# Varying a minibinder against a DUF4326 domain-containing protein

The starting design is a 63-residue minibinder whose three helices rest against a largely helical surface of its target, a DUF4326 domain-containing protein from Caudoviricetes.

Target sequence: MLPFAPKTRVVSMRNGNKDYDVRIDRETKWGNKFYMTHESVAERDRVCDEHEIDLWLKIYDGEIRIGHLLELYGKRLGCWCSPKRCHGDALARAAEWAYNANCKWERIKATYRKRRRAAAKANRQKDGKKVSRKKPITKSR

Starting binder sequence: NDDEMLEMIKREFQKRSLEKQKKALKRLKDRDAKRKKKGLDADKTDKLVDTLQKVVDKEIAKQ

Predicted complex (target, then binder):
Amino acid sequence: MLPFAPKTRVVSMRNGNKDYDVRIDRETKWGNKFYMTHESVAERDRVCDEHEIDLWLKIYDGEIRIGHLLELYGKRLGCWCSPKRCHGDALARAAEWAYNANCKWERIKATYRKRRRAAAKANRQKDGKKVSRKKPITKSR
Amino acid sequence: NDDEMLEMIKREFQKRSLEKQKKALKRLKDRDAKRKKKGLDADKTDKLVDTLQKVVDKEIAKQ
């Protein structure tokens, strides 16, 4: 059963707001490493896009693991950018993705274990029948 | 498992508008080209680029 969790989302830390769970600003490992050359919408879009591309590569290459992203799942991600576009939107989407990927992974592992147990049971039954069919133990006394 | 990650990235990419998909794909291609010029392994990135290019092409066909 999937727990009912709030959606992972970005919240502003401005105006003294302390209602956040995890900081994602540049003082943390989740900060955007790409700096604007000047303040503009175009530069903000560029650094957010670059961060998101870098994020996808790191997830795909295994540098950022699903377990790391799960630390953000269902959390309020504090940043200074809101309501302006923020790299936190990509992090929130990645955290949601990581939760779903983890659920699928757990299902795959359960299926594999089930198959292994069934194969092992079949081999034990086959070996047992082979031993029983030798009849010498049973029929010879 | 790389295939499952690729599919998940593909789905997140598909949520974007066509305009944003094109921009993201161009930036990914530029980064991939830079890695190749440096002699870095680009096989995973090439596969990702190819996959996302197909998404963009399909979205363009929808108009």
């Amino acid at each position: 059963m999937l727990p009912f969790a709030p959606k992972t989302r970005v919240v502003s830390m401005r105006n003294g707001n302390k209602d956040y769970d995890v900081r994602i600003d540049r003082e943390t490992k989740w900060g955007n490493k790409f700096y604007m050359t000047h303040e503009s919408v175009a530069e903000r879009d560029r650094v957010c896009d670059e961060h998101e591309i870098d994020l996808w590569l790191k997830i795909y290459d295994g540098e950022i693991r699903i377990g790391h992203l799960l630390e953000l799942y269902g959390k309020r991600l504090g940043c200074w950018c809101s309501p302006k576009r923020c790299h936190g939107d990509a992090l929130a989407r990645a955290a949601e993705w990581a939760y779903n990927a983890n659920c699928k992974w757990e299902r795959i592992k359960a299926t594999y274990r089930k198959r292994r147990r069934a194969a092992a049971k079949a081999n034990r039954q086959k070996d047992g029948k082979k031993v029983s069919r030798k009849k010498p133990i049973t029929k010879s006394r | 498992n790389d295939d499952e990650m690729l599919e998940m990235i593909k789905r997140e990419f598909q949520k974007r508008s066509l305009e944003k998909q094109k921009k993201a794909l161009k930036r990914l291609k530029d980064r991939d080209a830079k890695r190749k010029k440096k002699g870095l392994d680009a096989d995973k990135t090439d596969k990702l680029v190819d996959t996302l290019q197909k998404v963009v092409d399909k979205e363009i066909a929808k108009q």

In binder helix 1, Met5, Leu6, Met8 and Ile9 cover the target's aromatic Trp56, Tyr60 and Trp97. Arg16, in the following loop, forms a salt bridge with target Glu52. Helix 2 sets Leu28 against target Ile53 and Leu57, while its Arg27 and Arg31 pair with target acids. Helix 3 brings Lys44 to target Tyr60 and Thr45 to target Leu57.

All structures and binding effects described here are computed, and none has been measured. Each round mutates the best design so far, called the parent, and is judged against it. Mutations always refer to the binder.

## Round 1: Glu12→Lys

What does reversing this charge in helix 1 do?

Prediction: The variant finishes about level with the parent, which stays. Glu12 only grazes target Arg93 and Trp97. Lysine lies against target Trp56 and forms a salt bridge with Glu52, but also puts a positive charge near Arg93. Attraction and repulsion may cancel.

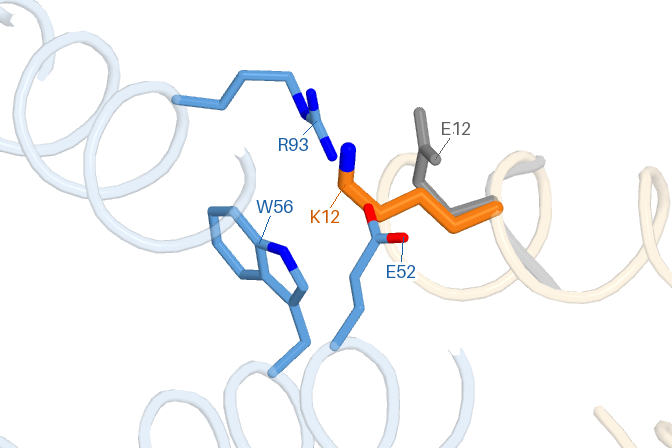
Glu12→Lys near target Glu52, Trp56 and Arg93, with the old binder overlaid on the new pose, the old side chain gray, the new one orange and target residues blue. Here and below, any dashes link polar atoms that lie close in one sampled model; some don't hold up in repeat predictions, and the text doesn't count them.

## Round 2: Arg16→Val + Leu28→Ala

How do smaller side chains fare in the loop and helix 2?

Prediction: This pair comes out far ahead in the prediction and becomes the parent. Val16 gives up the salt bridge to target Glu52, and Ala28 loses target Ile53 and only brushes Leu57. Elsewhere, binder Glu12 pairs with target Arg93, Phe13 reaches target Ile53, and Lys20 meets target Asp49. Less bulk may let the binder settle differently, though neither mutation can be credited alone.

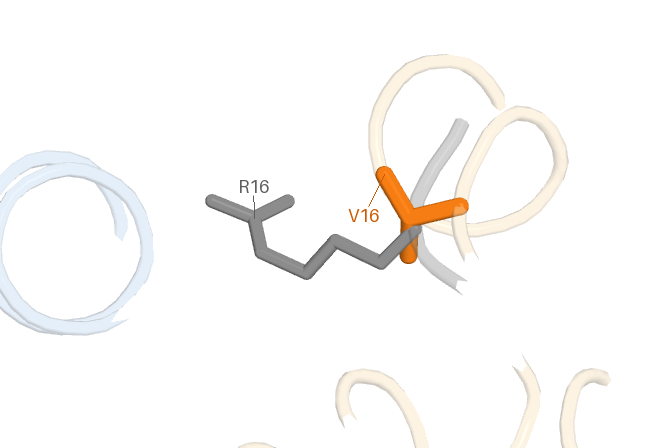
Arg16→Val, with the old binder overlaid on the new pose and no target residue near enough to draw.

## Round 3: Met8→Leu + Lys44→Glu

What follows from a branched side chain in helix 1 and an acid in helix 3?

Prediction: Binding is predicted to weaken greatly, so the parent stays. Leu8 keeps target Trp97 but loses Trp56. Glu44 still hydrogen-bonds to target Tyr60, though no longer to its backbone, and binder Phe13 leaves target Ile53. An acid may be unwelcome near target Asp61, but either mutation could be responsible.

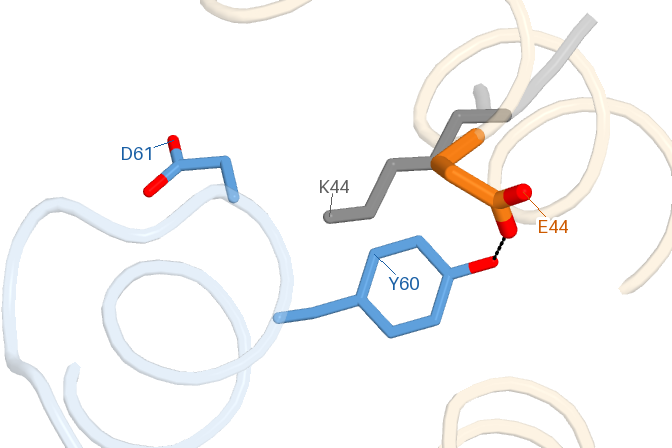
Lys44→Glu beside target Tyr60 and Asp61.

## Round 4: Ala24→Met + Lys44→Asn

What happens with a longer side chain in helix 2 and a neutral amide at position 44?

Prediction: The variant falls far behind in the prediction and is dropped. Met24 contacts target Ile53, as alanine does. Asn44 touches target Tyr60 without lysine's hydrogen bonds, while binder Phe13 loses target Ile53 and Trp56. Crowding around Ile53 and the missing bonds are both plausible causes.

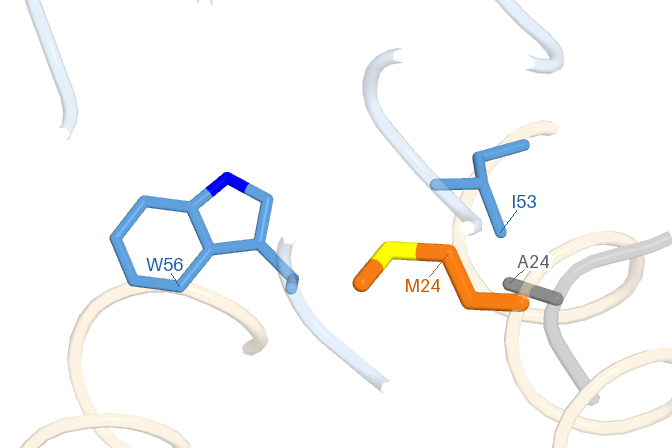
Ala24→Met beside target Ile53 and Trp56.

## Round 5: Ala28→Tyr

How does an aromatic ring fare at this helix 2 position?

Prediction: Tyrosine is predicted to destabilize the complex, and Ala28 stays. Where alanine just brushes target Leu57, tyrosine lies against Ile53 and Leu57 and hydrogen-bonds to the Ile53 backbone. However, binder Phe13 loses target Ile53 and Trp56, and binder Arg31 loses its bond to the target's Leu57 backbone. Bulk here seems to gain local contact at its neighbors' expense.

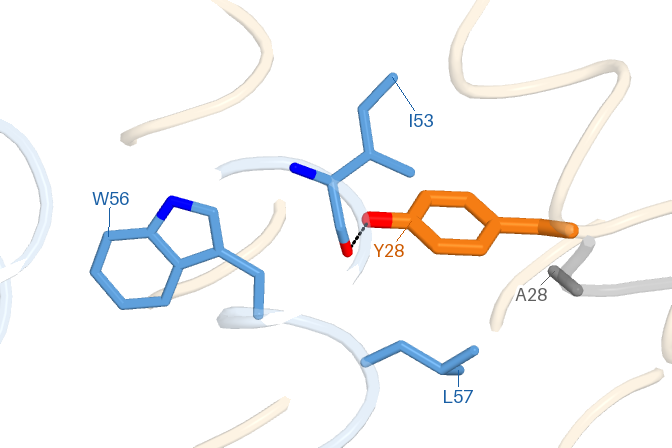
Ala28→Tyr with target Ile53, Trp56 and Leu57.

## Round 6: Asn1→Leu + Lys44→Asp

What comes of a nonpolar first residue and a short acid at position 44?

Prediction: The pair is predicted to weaken binding sharply and is not kept. In the parent, Asn1 grazes target Ile66 and Lys44 hydrogen-bonds to target Tyr60. The variant cannot be placed reliably on the target, so its contacts offer no explanation.

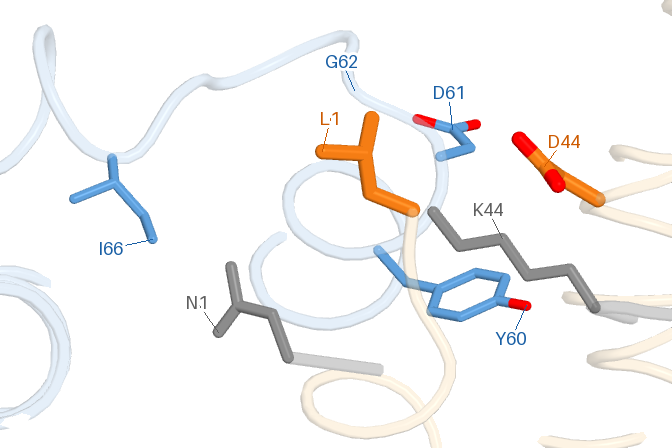
Lys44→Asp and Asn1→Leu with target Tyr60, Asp61, Gly62 and Ile66.

## Round 7: Glu12→Lys + Phe13→Val

How does the helix 1 charge reversal behave beside a smaller neighbor?

Prediction: Together they are predicted to strengthen binding, and both carry forward. Glu12 sits near the like-charged target Glu52. Lysine turns that into a salt bridge, while exchanging a bridge to target Arg93 for a like-charge approach. Val13 keeps target Ile53 but gives up Trp56. Glu12→Lys alone makes little difference in round 1, but on another parent, so the credit cannot be divided.

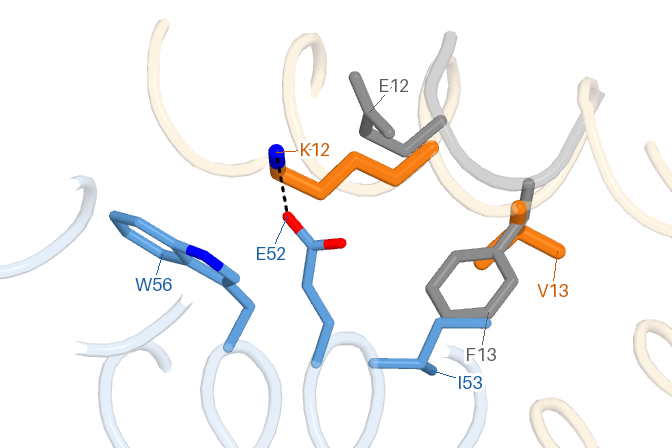
Glu12→Lys and Phe13→Val with target Glu52, Ile53 and Trp56, the old binder overlaid on the new pose.

## Round 8: Glu19→Thr

Does removing this acid from helix 2 matter?

Prediction: Modelled binding is essentially unchanged, and the parent stays. Neither glutamate nor threonine makes lasting contact with the target, which probably explains the indifference.

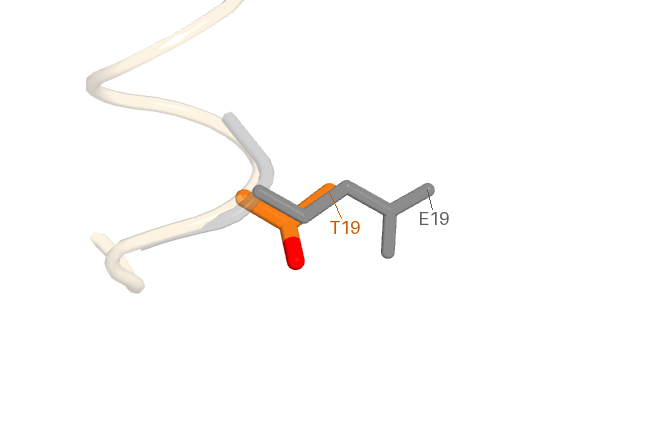
Glu19→Thr, with no target residue near enough to draw.

## Round 9: Val13→Arg

What does a long, charged side chain do at position 13?

Prediction: Arginine lands far behind in the prediction, so valine remains. Val13 rests against target Ile53, whereas the variant's placement is too uncertain to read contacts from. A charged group may be costly beside this nonpolar surface.

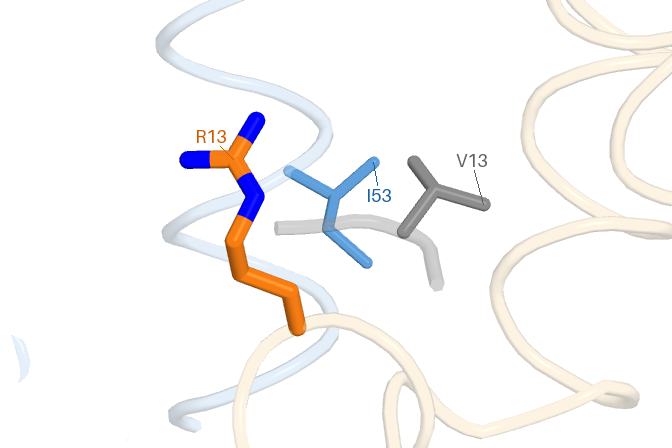
Val13→Arg near target Ile53, with the variant overlaid on the parent's pose.

## Round 10: Arg27→Met + Leu48→Phe

How does the design respond to more nonpolar surface on helices 2 and 3?

Prediction: These mutations are predicted to destabilize the complex severely, and neither is kept. Met27 touches target Phe34, Glu50, Ile53 and Asp54 but cannot make arginine's salt bridge to Glu50. Phe48 contacts target Leu57 and Tyr60, as leucine does, yet the backbone of binder Lys44 loses its hydrogen bond to Tyr60. Either polar loss could outweigh the added contact.

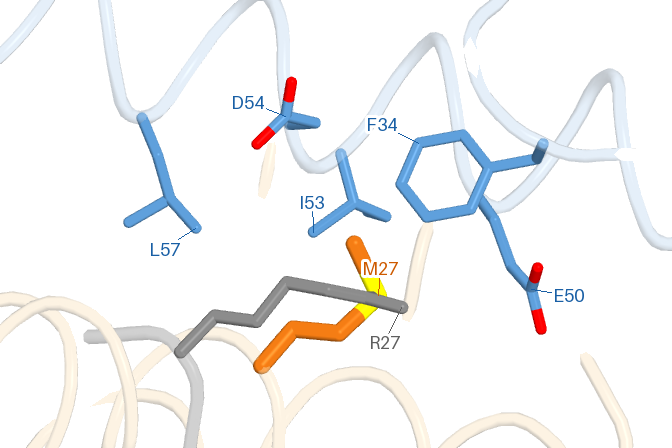
Arg27→Met among target Phe34, Glu50, Ile53, Asp54 and Leu57.

## Round 11: Val16→Ser + Lys44→Pro

What is the effect of serine in the loop and proline in helix 3?

Prediction: Binding is predicted to weaken a great deal, and the parent stands. Val16 touches target Ile53 in this parent, a contact serine loses. Pro44 retains a hydrogen bond from its own backbone to target Tyr60, but lacks lysine's packing and its bond to the Tyr60 backbone. Both sites may contribute.

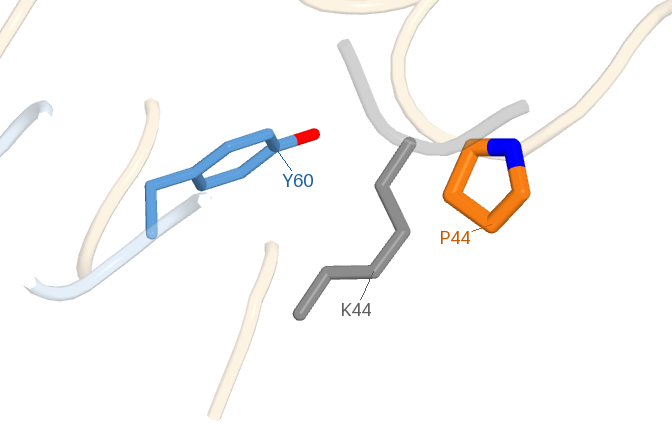
Lys44→Pro beside target Tyr60.

## Round 12: Leu48→Trp

What does a large ring at position 48 do on its own?

Prediction: Tryptophan comes out far behind in the prediction, and Leu48 stays. It adds target Trp56 to leucine's contacts with Leu57 and Tyr60. As in the Phe48 variant, however, the backbone of binder Lys44 loses its hydrogen bond to target Tyr60. A bulky ring may wedge helix 3 out of position.

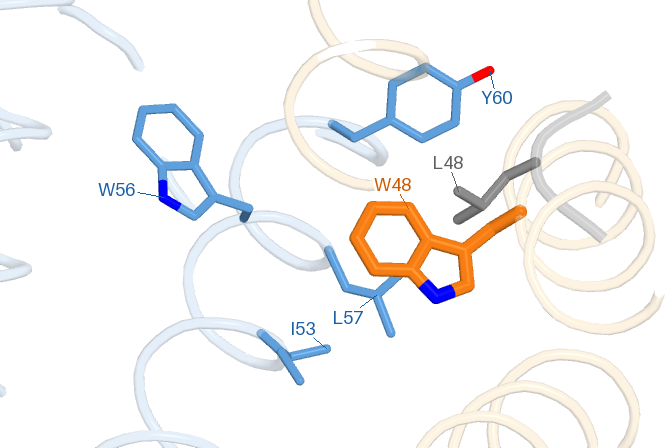
Leu48→Trp with target Ile53, Trp56, Leu57 and Tyr60.

## Round 13: Lys20→Gln

What happens when this helix 2 charge becomes a neutral amide?

Prediction: Glutamine is predicted to stabilize the complex and joins the parent. Lys20 forms a salt bridge with target Asp49 but also lies against the positive Arg46. Gln20 keeps only the Arg46 contact. Removing a positive charge beside that arginine may be worth more than the bridge.

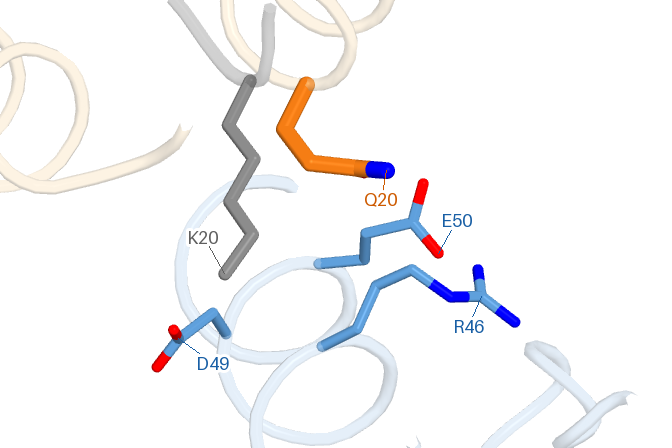
Lys20→Gln near target Arg46, Asp49 and Glu50.

## Round 14: Asp2→Leu + Val13→Met

How do leucine and methionine fare toward opposite ends of helix 1?

Prediction: The computed result is about even, so the parent is retained. Leu2 settles against target Tyr60, which aspartate only skims, while Met13 loses valine's contact with target Ile53. Binder Lys12 gains a bridge to target Asp49 but leaves Trp56, and binder Lys44 loses its bond to the target's Tyr60 backbone. Gains and losses may balance.

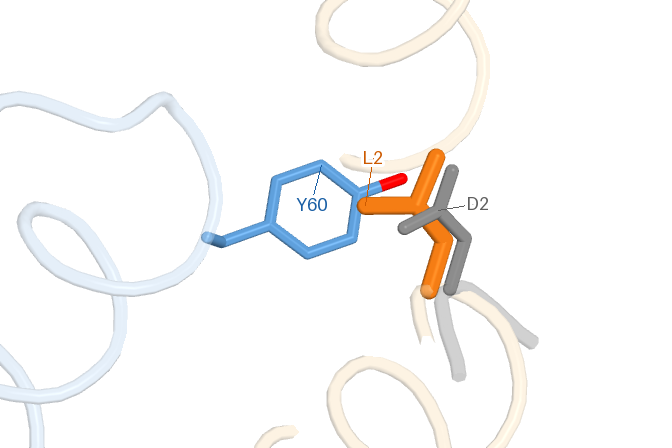
Asp2→Leu beside target Tyr60.

## Round 15: Glu4→Gly + Thr45→Ile

What do glycine in helix 1 and isoleucine in helix 3 change?

Prediction: Expected binding hardly moves, and neither mutation is kept. Position 4 has no lasting target contact in either form. Ile45 sits more snugly than threonine against target Tyr60 and Asp61, and binder Arg35 gains a salt bridge to Asp61. These contacts do not explain the lack of change.

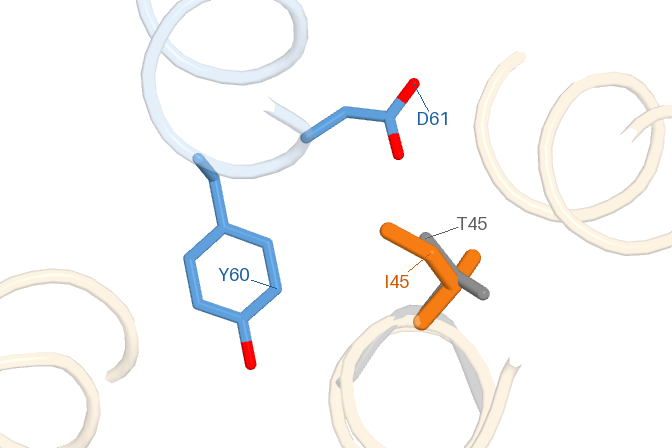
Thr45→Ile beside target Tyr60 and Asp61.

## Round 16: Lys44→Pro

What does proline at position 44 do by itself?

Prediction: It is predicted to weaken binding, so Lys44 stays. Pro44 still touches target Tyr60 and hydrogen-bonds to it through the binder backbone, but lysine's bond to the Tyr60 backbone disappears. That bond is also lost in round 14 without net cost, so proline's tendency to distort helices may contribute.

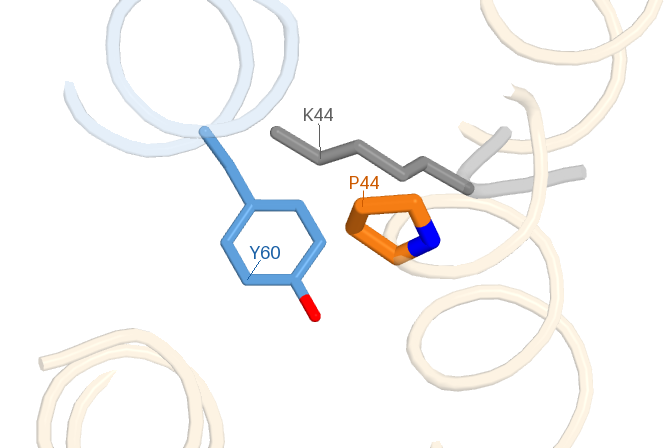
Lys44→Pro next to target Tyr60.

## The final design and what this target wants

The best design overall is the round 13 variant, carrying Glu12→Lys + Phe13→Val + Arg16→Val + Lys20→Gln + Leu28→Ala. It comes out far ahead of the start in the prediction, and its interface is modelled with confidence.

Final binder sequence: NDDEMLEMIKRKVQKVSLEQQKKALKRAKDRDAKRKKKGLDADKTDKLVDTLQKVVDKEIAKQ

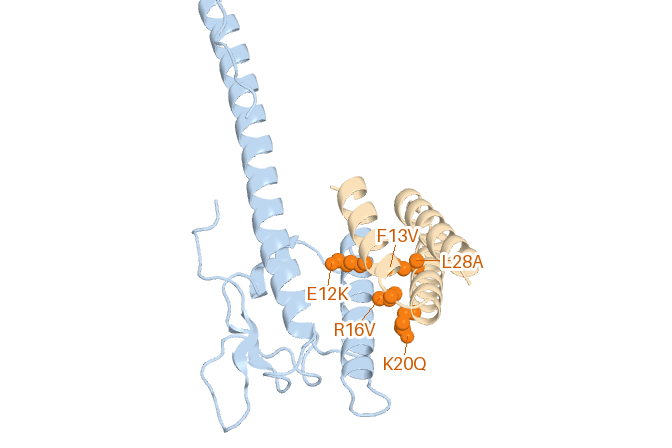
The whole final complex, with the target pale blue, the binder pale orange and side chains that differ from the start as orange spheres.

The predictions favor a nonpolar core of well-fitted side chains. Binder Met5, Leu6, Met8 and Ile9 cover the target's aromatic patch of Trp56, Tyr60 and Trp97. Valines at binder positions 13 and 16 meet target Ile53, Leu48 fits against target Leu57 and Tyr60, and position 28 stays small.

Around that core, they favor polar groups matched to their surroundings. Binder Lys12 pairs with target Glu52, Lys23 with target Glu50, Arg27 with target Asp54, and Arg31 with target Asp61 and Glu63. Beside target Arg46, neutral glutamine is preferred to lysine at binder position 20. Binder Lys44 both lies against target Tyr60 and hydrogen-bonds to it, and every variant replacing it falls behind, although only proline is tested alone.

The predictions disfavor arginine at binder position 13 and large rings at 28 and 48. On this surface, a side chain that touches more of the target can still lower predicted binding, apparently by disturbing contacts made elsewhere.